# Minibinder variants against the pentacotripeptide-repeat region of a PRORP domain-containing protein

The target is the pentacotripeptide-repeat region of a PRORP domain-containing protein from Pentapetalae.

Target sequence: MKSALMGSLKFQIPQLGFHKTLQKPHLPRSSVITCSLRGKPRPPLWRAKRLSTEAIQVIQSLKLARSSTPRLEEVFNSKLSRLLKTDLLDTLAVLQNQNELDLALKVFEFVRKEVWYKPDILLYHAMIQMVGRNKMVEMAEEFFGKLEKEEGLKPDTRAFTEMIGAYLQVGMIDKAMETYERMKASGCDPDKLTFRILIRNLEDAGKEELVDRIKKECGDYMDYPKKFLEEVERKKNVKRLVVDFF

Starting minibinder sequence: SPFASMPPKYQRLAEAVLAMLRNPGDWVVDDRFDDASEQLSDDEVEEFMREYLPIVKAALAAQ

A model of the two together, with the target as the first chain:
């Protein structure tokens, strides 16, 4: 039965606004809104990225060749091998953002073998996120393990949070909670995203005692926990209404 | 961008909604909606839902 929340909100069937003509000054690229939790703002989750012609052409070539191992190997040997470092990294990021799992995995392995490659925690974050979103928990664990073994790197709050998300995505609540405890034991503070995904998914799983515990603990990590918790619930309801609109 | 015709403050929210709809399971761990909507008032969110969701629907259908 559809939730009464759709009937209790003032959001009715939206009027079509295709002829809206209001124009306003655009926001600067760096104005991504963040809700600071006693620290550095999170990097923007979205930003416009201008790609080189070379990166665009390589991405197209990869997609055209994806069904044929010989053609794909030719693209790697003749085109990826000639990309500038920044173009190759941009290619990987685009494939990750587009959820091109198989291509992104192959390009990542190519990147790791480049003589200029230095281990980069941001690449590990992106790989763990991508495989977790595809419900490939064992692969997410493999990338996390590789991160743990990289000299000069160690798992951080984002790496732990991505693993928590991967476990929650497949309903592995106990492992998600173990990962949350390991995060804290490692000196990595849970952040706003950590608490948001835990609360929402534990509520959906009917884990009321864990939800109460997490809500209490979030107060140790933020200045306005009551406001945060109210926004978590309100935005969950709005997101549900958006999905139901379609 | 299929969203260039809407006010910039709504463009990021439209992108987040489109991403969420293309991968519904991803909303479990996806912070983009929450981030894009954080500085919007309740009235602005309502305007977005009323005036701009149809544009997002058209963009989803065009893929």
């Amino acid at each position: 039965m559809k939730s009464a929340l759709m009937g209790s909100l003032k959001f009715q069937i939206p009027q079509l606004g295709f002829h809206k003509t209001l124009q306003k000054p655009h926001l600067p690229r760096s104005s991504v809104i963040t809700c600071s939790l006693r620290g550095k703002p999170r990097p923007p989750l979205w930003r416009a990225k201008r790609l080189s012609t070379e990166a665009i052409q390589v991405i197209q070539s990869l997609k055209l060749a994806r069904s044929s191992t010989p053609r794909l190997e030719e693209v790697f040997n003749s085109k990826l091998s000639r990309l500038l470092k920044t173009d190759l990294l941009d290619t990987l990021a685009v494939l990750q953002n587009q959820n091109e799992l198989d291509l992104a995995l192959k390009v990542f392995e190519f990147v790791r073998k480049e003589v200029w490659y230095k281990p980069d925690i941001l690449l590990y974050h992106a790989m763990i996120q991508m495989v977790g979103r595809n419900k490939m928990v064992e692969m997410a664990e493999e990338f996390f393990g590789k991160l743990e073994k990289e000299e000069g790197l160690k798992p951080d709050t984002r790496a732990f949070t991505e693993m928590i998300g991967a476990y929650l995505q497949v309903g592995m609540i106990d492992k998600a909670m173990e990962t949350y405890e390991r995060m804290k034991a490692s000196g990595c503070d849970p952040d706003k995203l950590t608490f948001r995904i835990l609360i929402r998914n534990l509520e959906d799983a009917g884990k009321e005692e864990l939800v109460d515990r997490i809500k209490k603990e979030c107060g140790d990590y933020m200045d306005y926990p009551k406001k945060f918790l109210e926004e978590v619930e309100r935005k969950k309801n709005v997101k549900r209404l958006v999905v139901d609109f379609f | 961008s299929p969203f260039a015709s809407m006010p910039p403050k709504y463009q990021r929210l439209a992108e987040a909604v489109l991403a969420m709809l293309r991968n519904p399971g991803d909303w479990v761990v996806d912070d983009r909606f929450d981030d894009a909507s954080e500085q919007l008032s309740d009235d602005e969110v309502e305007e977005f839902m009323r005036e701009y969701l149809p544009i997002v629907k058209a963009a989803l259908a065009a893929q």

All structures and outcomes described here are predicted by computation, and none has been checked in an experiment.

## Step 1: E38I and E46W

With the binder mutations E38I and E46W, computed binding goes down, so the starting design remains the incumbent, the best design so far. Binder Glu38 only grazes target Thr34, Cys35 and Lys235, and binder Glu46 has no consistent partner. The variant cannot be placed reliably on the target, so its contacts offer no explanation and neither mutation can be singled out.

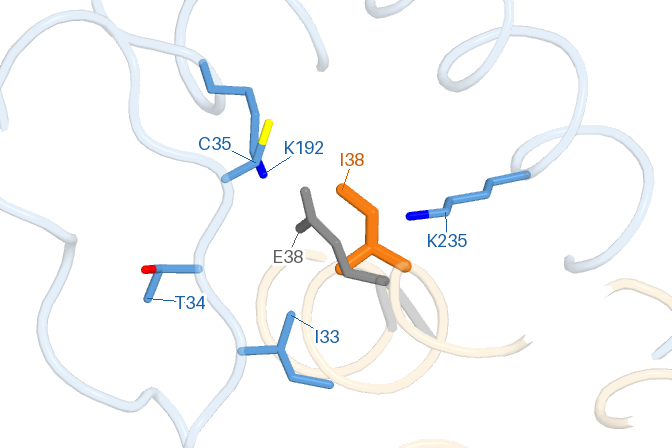
E38I overlaid on the earlier pose, with the old side chain in gray, the new one in orange and target residues, including Thr34, Cys35 and Lys235, in blue. The close-ups each come from a single predicted structure, whose polar contacts are dashed; the description keeps to bonds found in a majority of the models.

## Step 2: N23S and D34Y

The calculation favors N23S with D34Y, and both enter the incumbent. In a binder loop, Asn23 brushes target Asn99, whereas serine makes no lasting contact. On binder helix 2, Asp34 forms salt bridges with target Arg196, Arg200 and Lys239, while tyrosine rests against Arg200, Lys235 and Lys239. The binder also docks differently, and this comparison alone cannot assign the gain to either mutation.

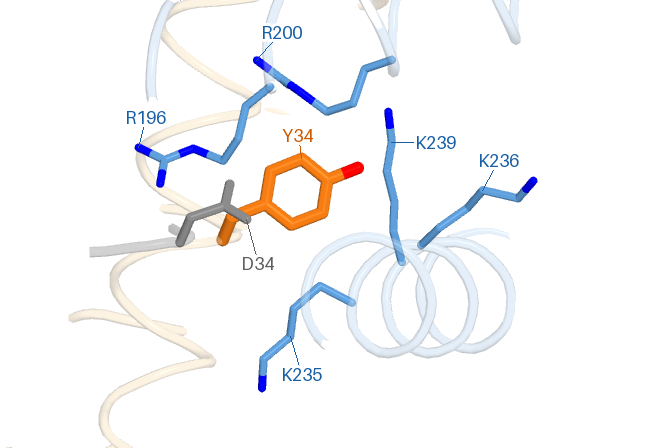
D34Y beside target Arg196, Arg200, Lys235 and Lys239.

## Step 3: D30L

D30L is expected to hurt and is dropped. Binder Asp30, on helix 2, forms a salt bridge with target Lys239. Leucine still lies against that lysine but cannot pair with its charge, which probably accounts for some of the loss. The binder also moves, taking its Val17 off target Phe246.

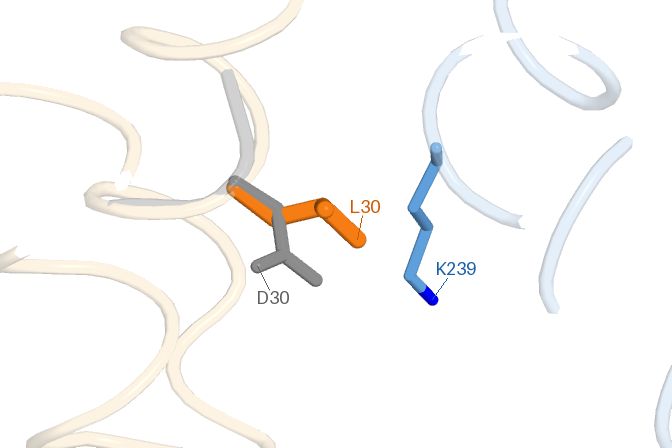
D30L beside target Lys239, with the old binder overlaid on the new pose.

## Step 4: D26L and F33V

Computed binding falls sharply with D26L and F33V, and the incumbent stands. The binder's loop residue Asp26 only skims target Arg133 and Gln169, while its Phe33 sits against target Val238, Lys239 and Val242. Valine would fill less of that largely nonpolar patch. This is a plausible cause, but the variant has no dependable pose and the mutations are not tested separately.

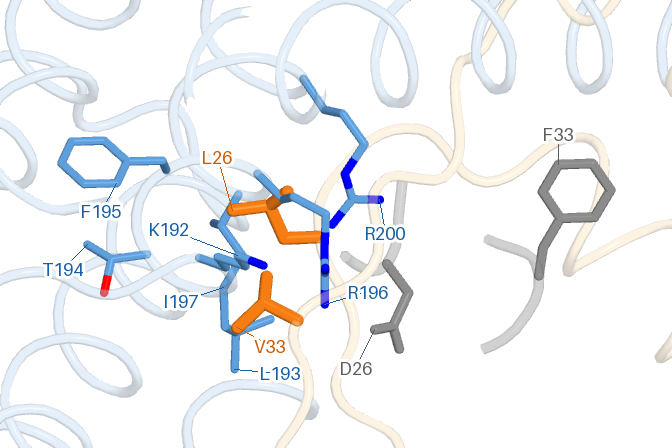
D26L and F33V overlaid on the earlier pose, with target Leu193, Arg196, Ile197 and Arg200.

## Step 5: L21A

L21A leaves computed binding about the same and is not kept. Leu21, on binder helix 1, touches target Phe246, and the shorter alanine loses that contact. In the shifted pose, binder Lys57 gains a hydrogen bond to the backbone of target Phe245. Either the leucine contributes little or the new bond makes up for it.

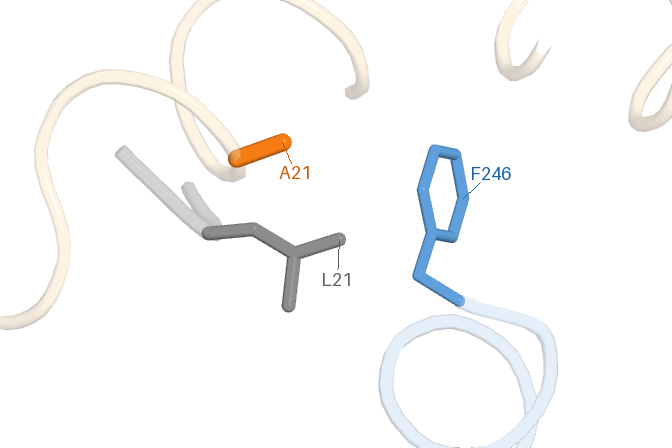
L21A beside target Phe246.

## Step 6: Y34D

Y34D is strongly favored by the calculation and gives a new incumbent. Where tyrosine only packs, the restored aspartate forms salt bridges with target Arg196 and Arg200 while staying against Lys235. A small acid appears to suit this basic cluster much better. As the pose adjusts, the backbone of binder Leu40 also gains a hydrogen bond to target Arg234.

The incumbent now differs from the start only by N23S. The gain in step 2 therefore seems to come from the serine, despite the tyrosine, although the contacts at binder position 23 do not show why.

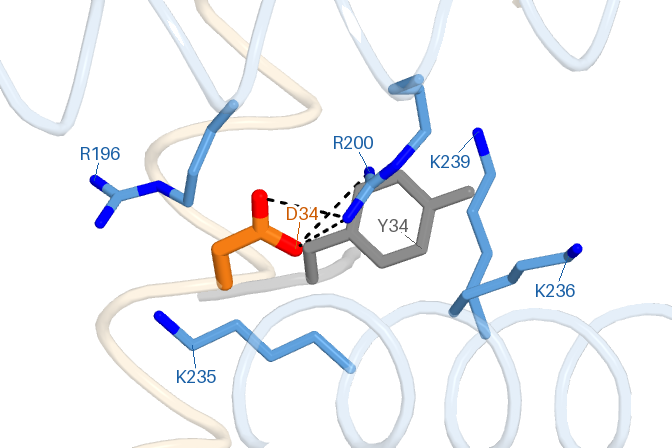
Y34D beside target Arg196, Arg200, Lys235 and Lys239.

## Step 7: S37V

Computed binding goes up with S37V, which is carried forward. This position on binder helix 2 keeps its backbone hydrogen bond to target Arg234, and valine adds packing against Lys235 and Val238. The extra nonpolar contact is the likely benefit. The pose shifts too: binder Asp30 trades target Lys239 for Arg200, and binder Phe33 leaves target Val242.

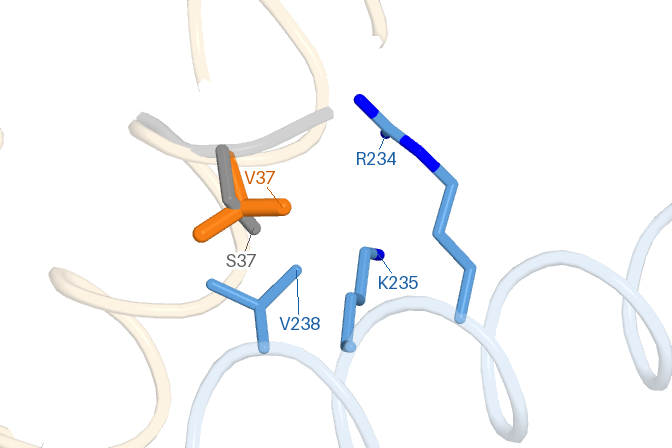
S37V beside target Arg234, Lys235 and Val238.

## Step 8: R22Q

The calculation is essentially indifferent to R22Q, so the incumbent keeps its arginine. Neither side chain at this site on binder helix 1 engages the target consistently, which fits the neutral result despite some movement of the pose.

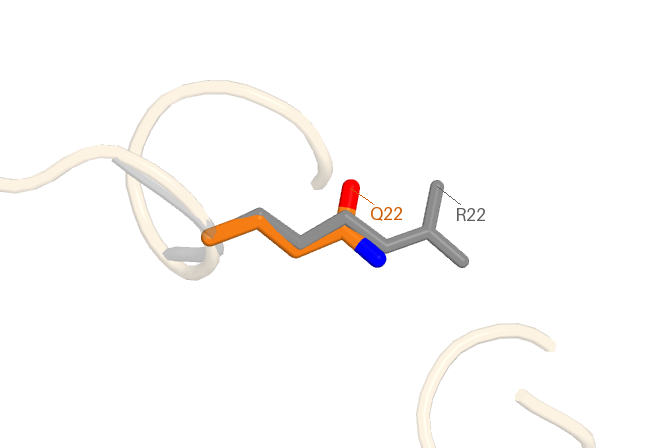
R22Q with the old binder overlaid on the new pose and no target residue near enough to draw.

## Step 9: D31W and K57L

Together, D31W and K57L are expected to hurt badly, and neither is retained. Binder Asp31 touches target Leu193 and pairs with Arg196. Tryptophan lies against Leu193 and Arg158 but gives up the salt bridge. At binder position 57, leucine contacts target Phe245 and Phe246, as lysine does. The shift also pulls binder Trp27 off target Gln129 and Gly132 and puts binder Glu38 near the like-charged target Glu231. The contacts cast more suspicion on D31W, without isolating it.

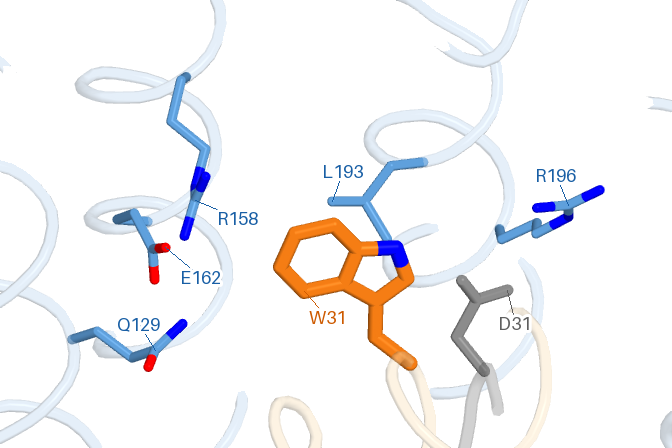
D31W beside target Arg158, Leu193 and Arg196.

## Step 10: V28F and M49I

The combination of V28F and M49I is disfavored by the calculation and set aside. Binder Phe28 touches target Gln129 and Arg133, just as valine does. On binder helix 3, Met49 spans target Leu241 and Val242, whereas isoleucine reaches only Leu241. Binder Trp27 also loses its hydrogen bond to target Glu162 and its packing on Gly132 and Ala166. Either mutation could be responsible.

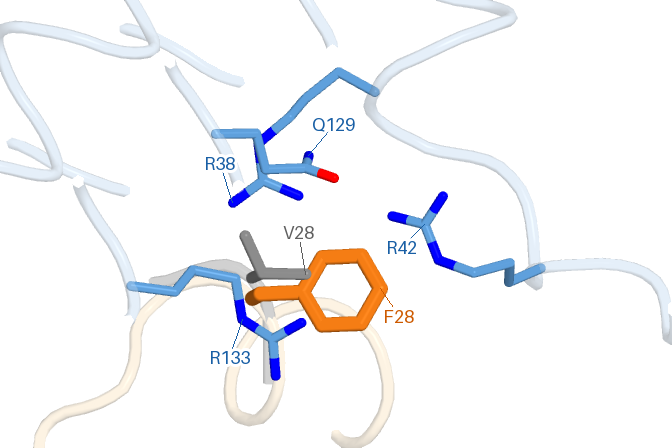
V28F beside target Arg38, Arg42, Gln129 and Arg133.

## Step 11: D34P

D34P sends computed binding far down, and the aspartate stays. Proline touches target Arg196 and Lys235 but cannot replace the salt bridges to Arg196 and Arg200, and the binder adopts a different pose. As with tyrosine, the missing charge is a likely cause. Proline also lacks a backbone NH and may distort binder helix 2.

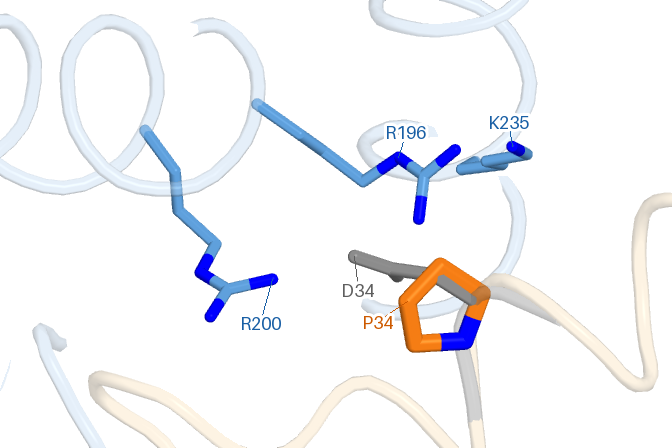
D34P beside target Arg196, Arg200 and Lys235, with the old binder overlaid on the new pose.

## Step 12: E38T

With E38T, computed binding holds roughly level, and the incumbent is unchanged. Glu38, on binder helix 2, forms salt bridges with target Arg196 and Lys235, while threonine hydrogen-bonds to Lys235. Binder Asp35 loses its bridge to target Arg196, and binder Asp30 gains one to target Lys239. A small polar residue seems an adequate substitute for the acid here.

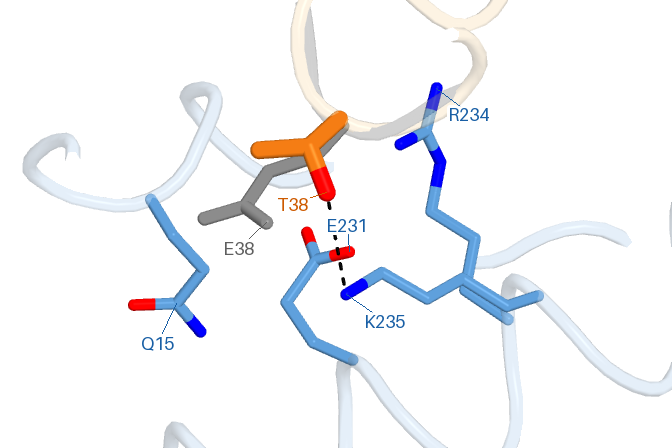
E38T beside target Glu231, Arg234 and Lys235, with the old binder overlaid on the new pose.

## Step 13: V28F

On its own, V28F lowers computed binding and is not adopted. Phenylalanine again keeps valine's partners, target Gln129 and Arg133, but the neighboring binder Trp27 leaves target Gln129, Gly132 and Arg133 and meets Leu193. The larger side chain probably unseats the tryptophan. V28F is thus unfavorable even without M49I, whose own effect remains unknown.

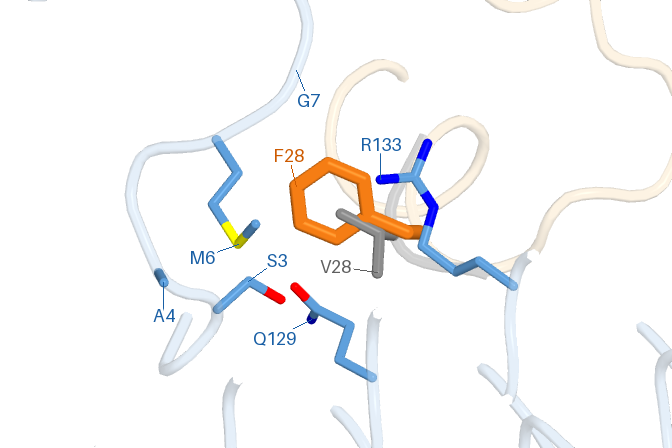
V28F with target residues including Met6, Gln129 and Arg133.

## Step 14: G25Q

The calculation disfavors G25Q, so glycine remains in this binder loop. Glycine makes only glancing contact with target Gln169, whereas glutamine forms a backbone hydrogen bond to it. However, the binder shifts and its Trp27 comes away from target Gln129, Gly132 and Arg133. The loop may need glycine's flexibility to position that ring.

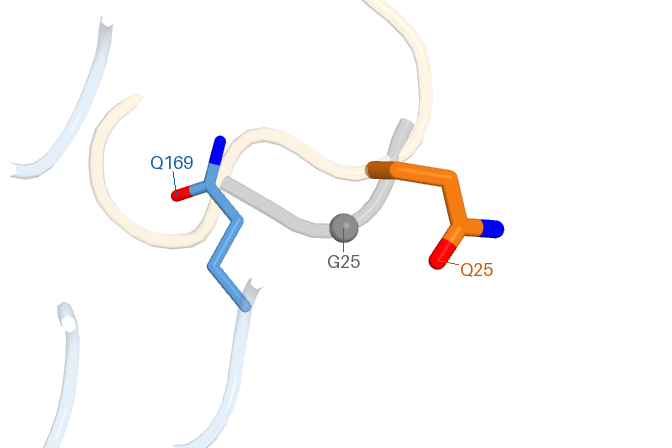
G25Q beside target Gln169.

## Step 15: W27S and V45R

A large drop in computed binding follows W27S with V45R, and both are discarded. Binder Trp27 nestles among target Gln129, Gly132, Arg133, Glu162, Gly165, Ala166, Gln169 and Ile197, with a hydrogen bond to Glu162. The glycines and alanine presumably leave room for its broad ring, while serine scarcely reaches Gln169.

On binder helix 3, Val45 touches target Val238. Arginine instead pairs with target Glu231 but sits near the positive Arg234. The vacated tryptophan site is the more obvious loss, though V45R may share the cost.

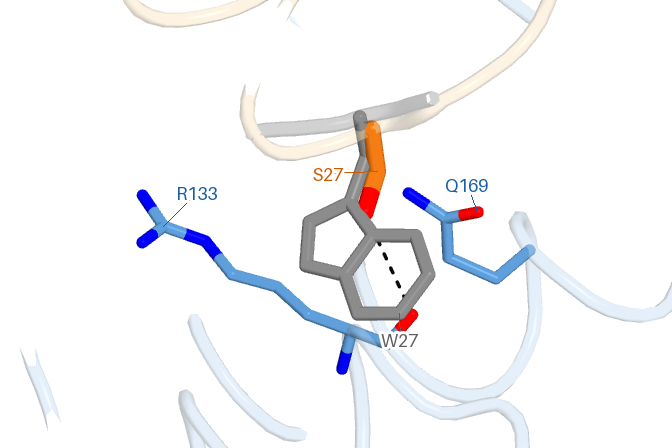
W27S beside target Arg133 and Gln169, with the old binder overlaid on the new pose.

## Step 16: E38Y

E38Y is strongly disfavored by the calculation and goes no further. Tyrosine replaces the salt bridges to target Arg196 and Lys235 with packing on Glu231 and Lys235. Since threonine is tolerated, the bulky ring is a likelier problem than the lost charge. The accompanying shift breaks the bridge from binder Asp26 to target Arg133 and lifts binder Trp27 off target Gln129 and Gly132.

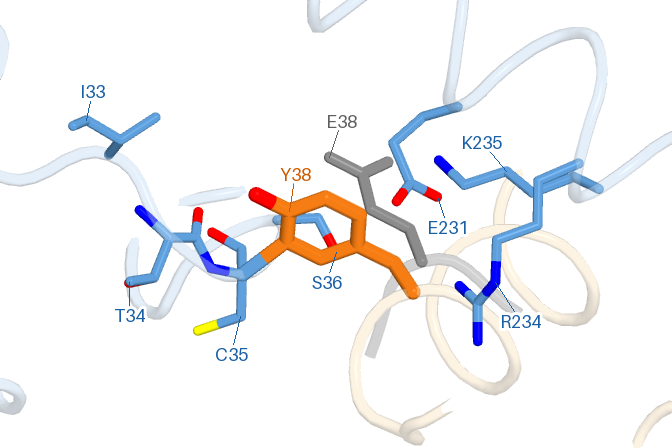
E38Y with target residues including Glu231, Arg234 and Lys235.

## Step 17: V28E and V45L

Pairing V28E with V45L is expected to hurt greatly, and the incumbent holds. Where binder Val28 packs against target Gln129 and Arg133, glutamate hydrogen-bonds to Gln129 and forms salt bridges with target Arg42 and Arg133. Binder Leu45 keeps valine's contact with target Val238. Yet binder Trp27 again loses target Gln129, Gly132 and Arg133, which may outweigh the new polar contacts. The effects of the mutations cannot be separated.

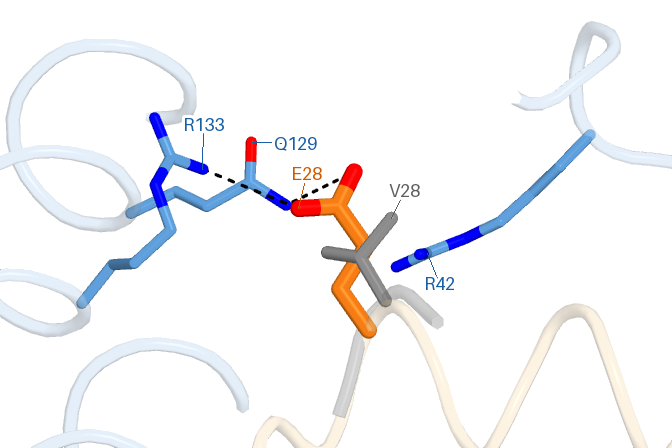
V28E beside target Arg42, Gln129 and Arg133, with the old binder overlaid on the new pose.

## The final design: N23S and S37V

The best design overall is the incumbent from step 7. It carries N23S and S37V, and its computed binding is far above that of the start.

Final sequence: SPFASMPPKYQRLAEAVLAMLRSPGDWVVDDRFDDAVEQLSDDEVEEFMREYLPIVKAALAAQ

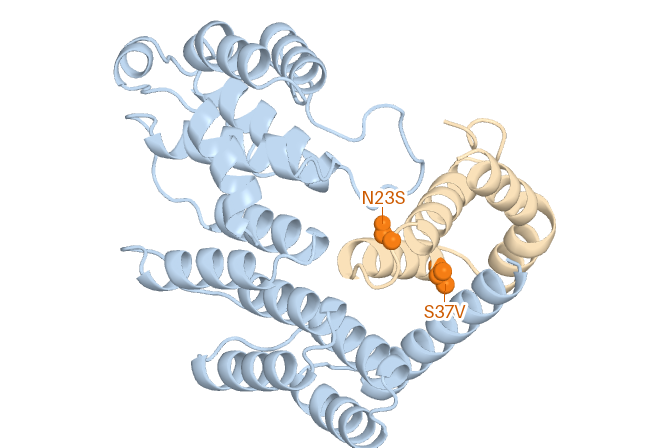
The whole final complex, with the target in pale blue, the binder in pale orange and the side chains changed by N23S and S37V as orange spheres.

## What the predictions favor against this target

The predictions favor a tryptophan at binder position 27, seated against target Gly132, Gly165 and Ala166 and hydrogen-bonded to Glu162. The binder's flexible Gly25 and compact Val28 appear to support it, and variants that disturb its seating fare worse even when they add polar contacts.

Along binder helix 2, acids are favored opposite target Arg196 and Arg200, most clearly Asp34, with support for Asp30 and less direct support for Asp31. Position 38 accepts glutamate or threonine, and position 37 does better with valine than serine. Serine is preferred to asparagine at loop position 23, for reasons the contacts leave open.

The target stretch from Val238 to Phe246 is covered mainly by nonpolar binder residues, including Val17, Phe33, Val45, Met49, Leu53, Val56 and Leu60, though none of these is tested alone. Binder positions 21 and 22 tolerate alanine and glutamine, respectively.

The calculations argue against removing the charge at binder positions 30 or 34, placing aromatic rings at 28 or 38, and replacing Gly25 with glutamine. On the evidence of paired mutations, shrinking Trp27 or Phe33 is also best avoided.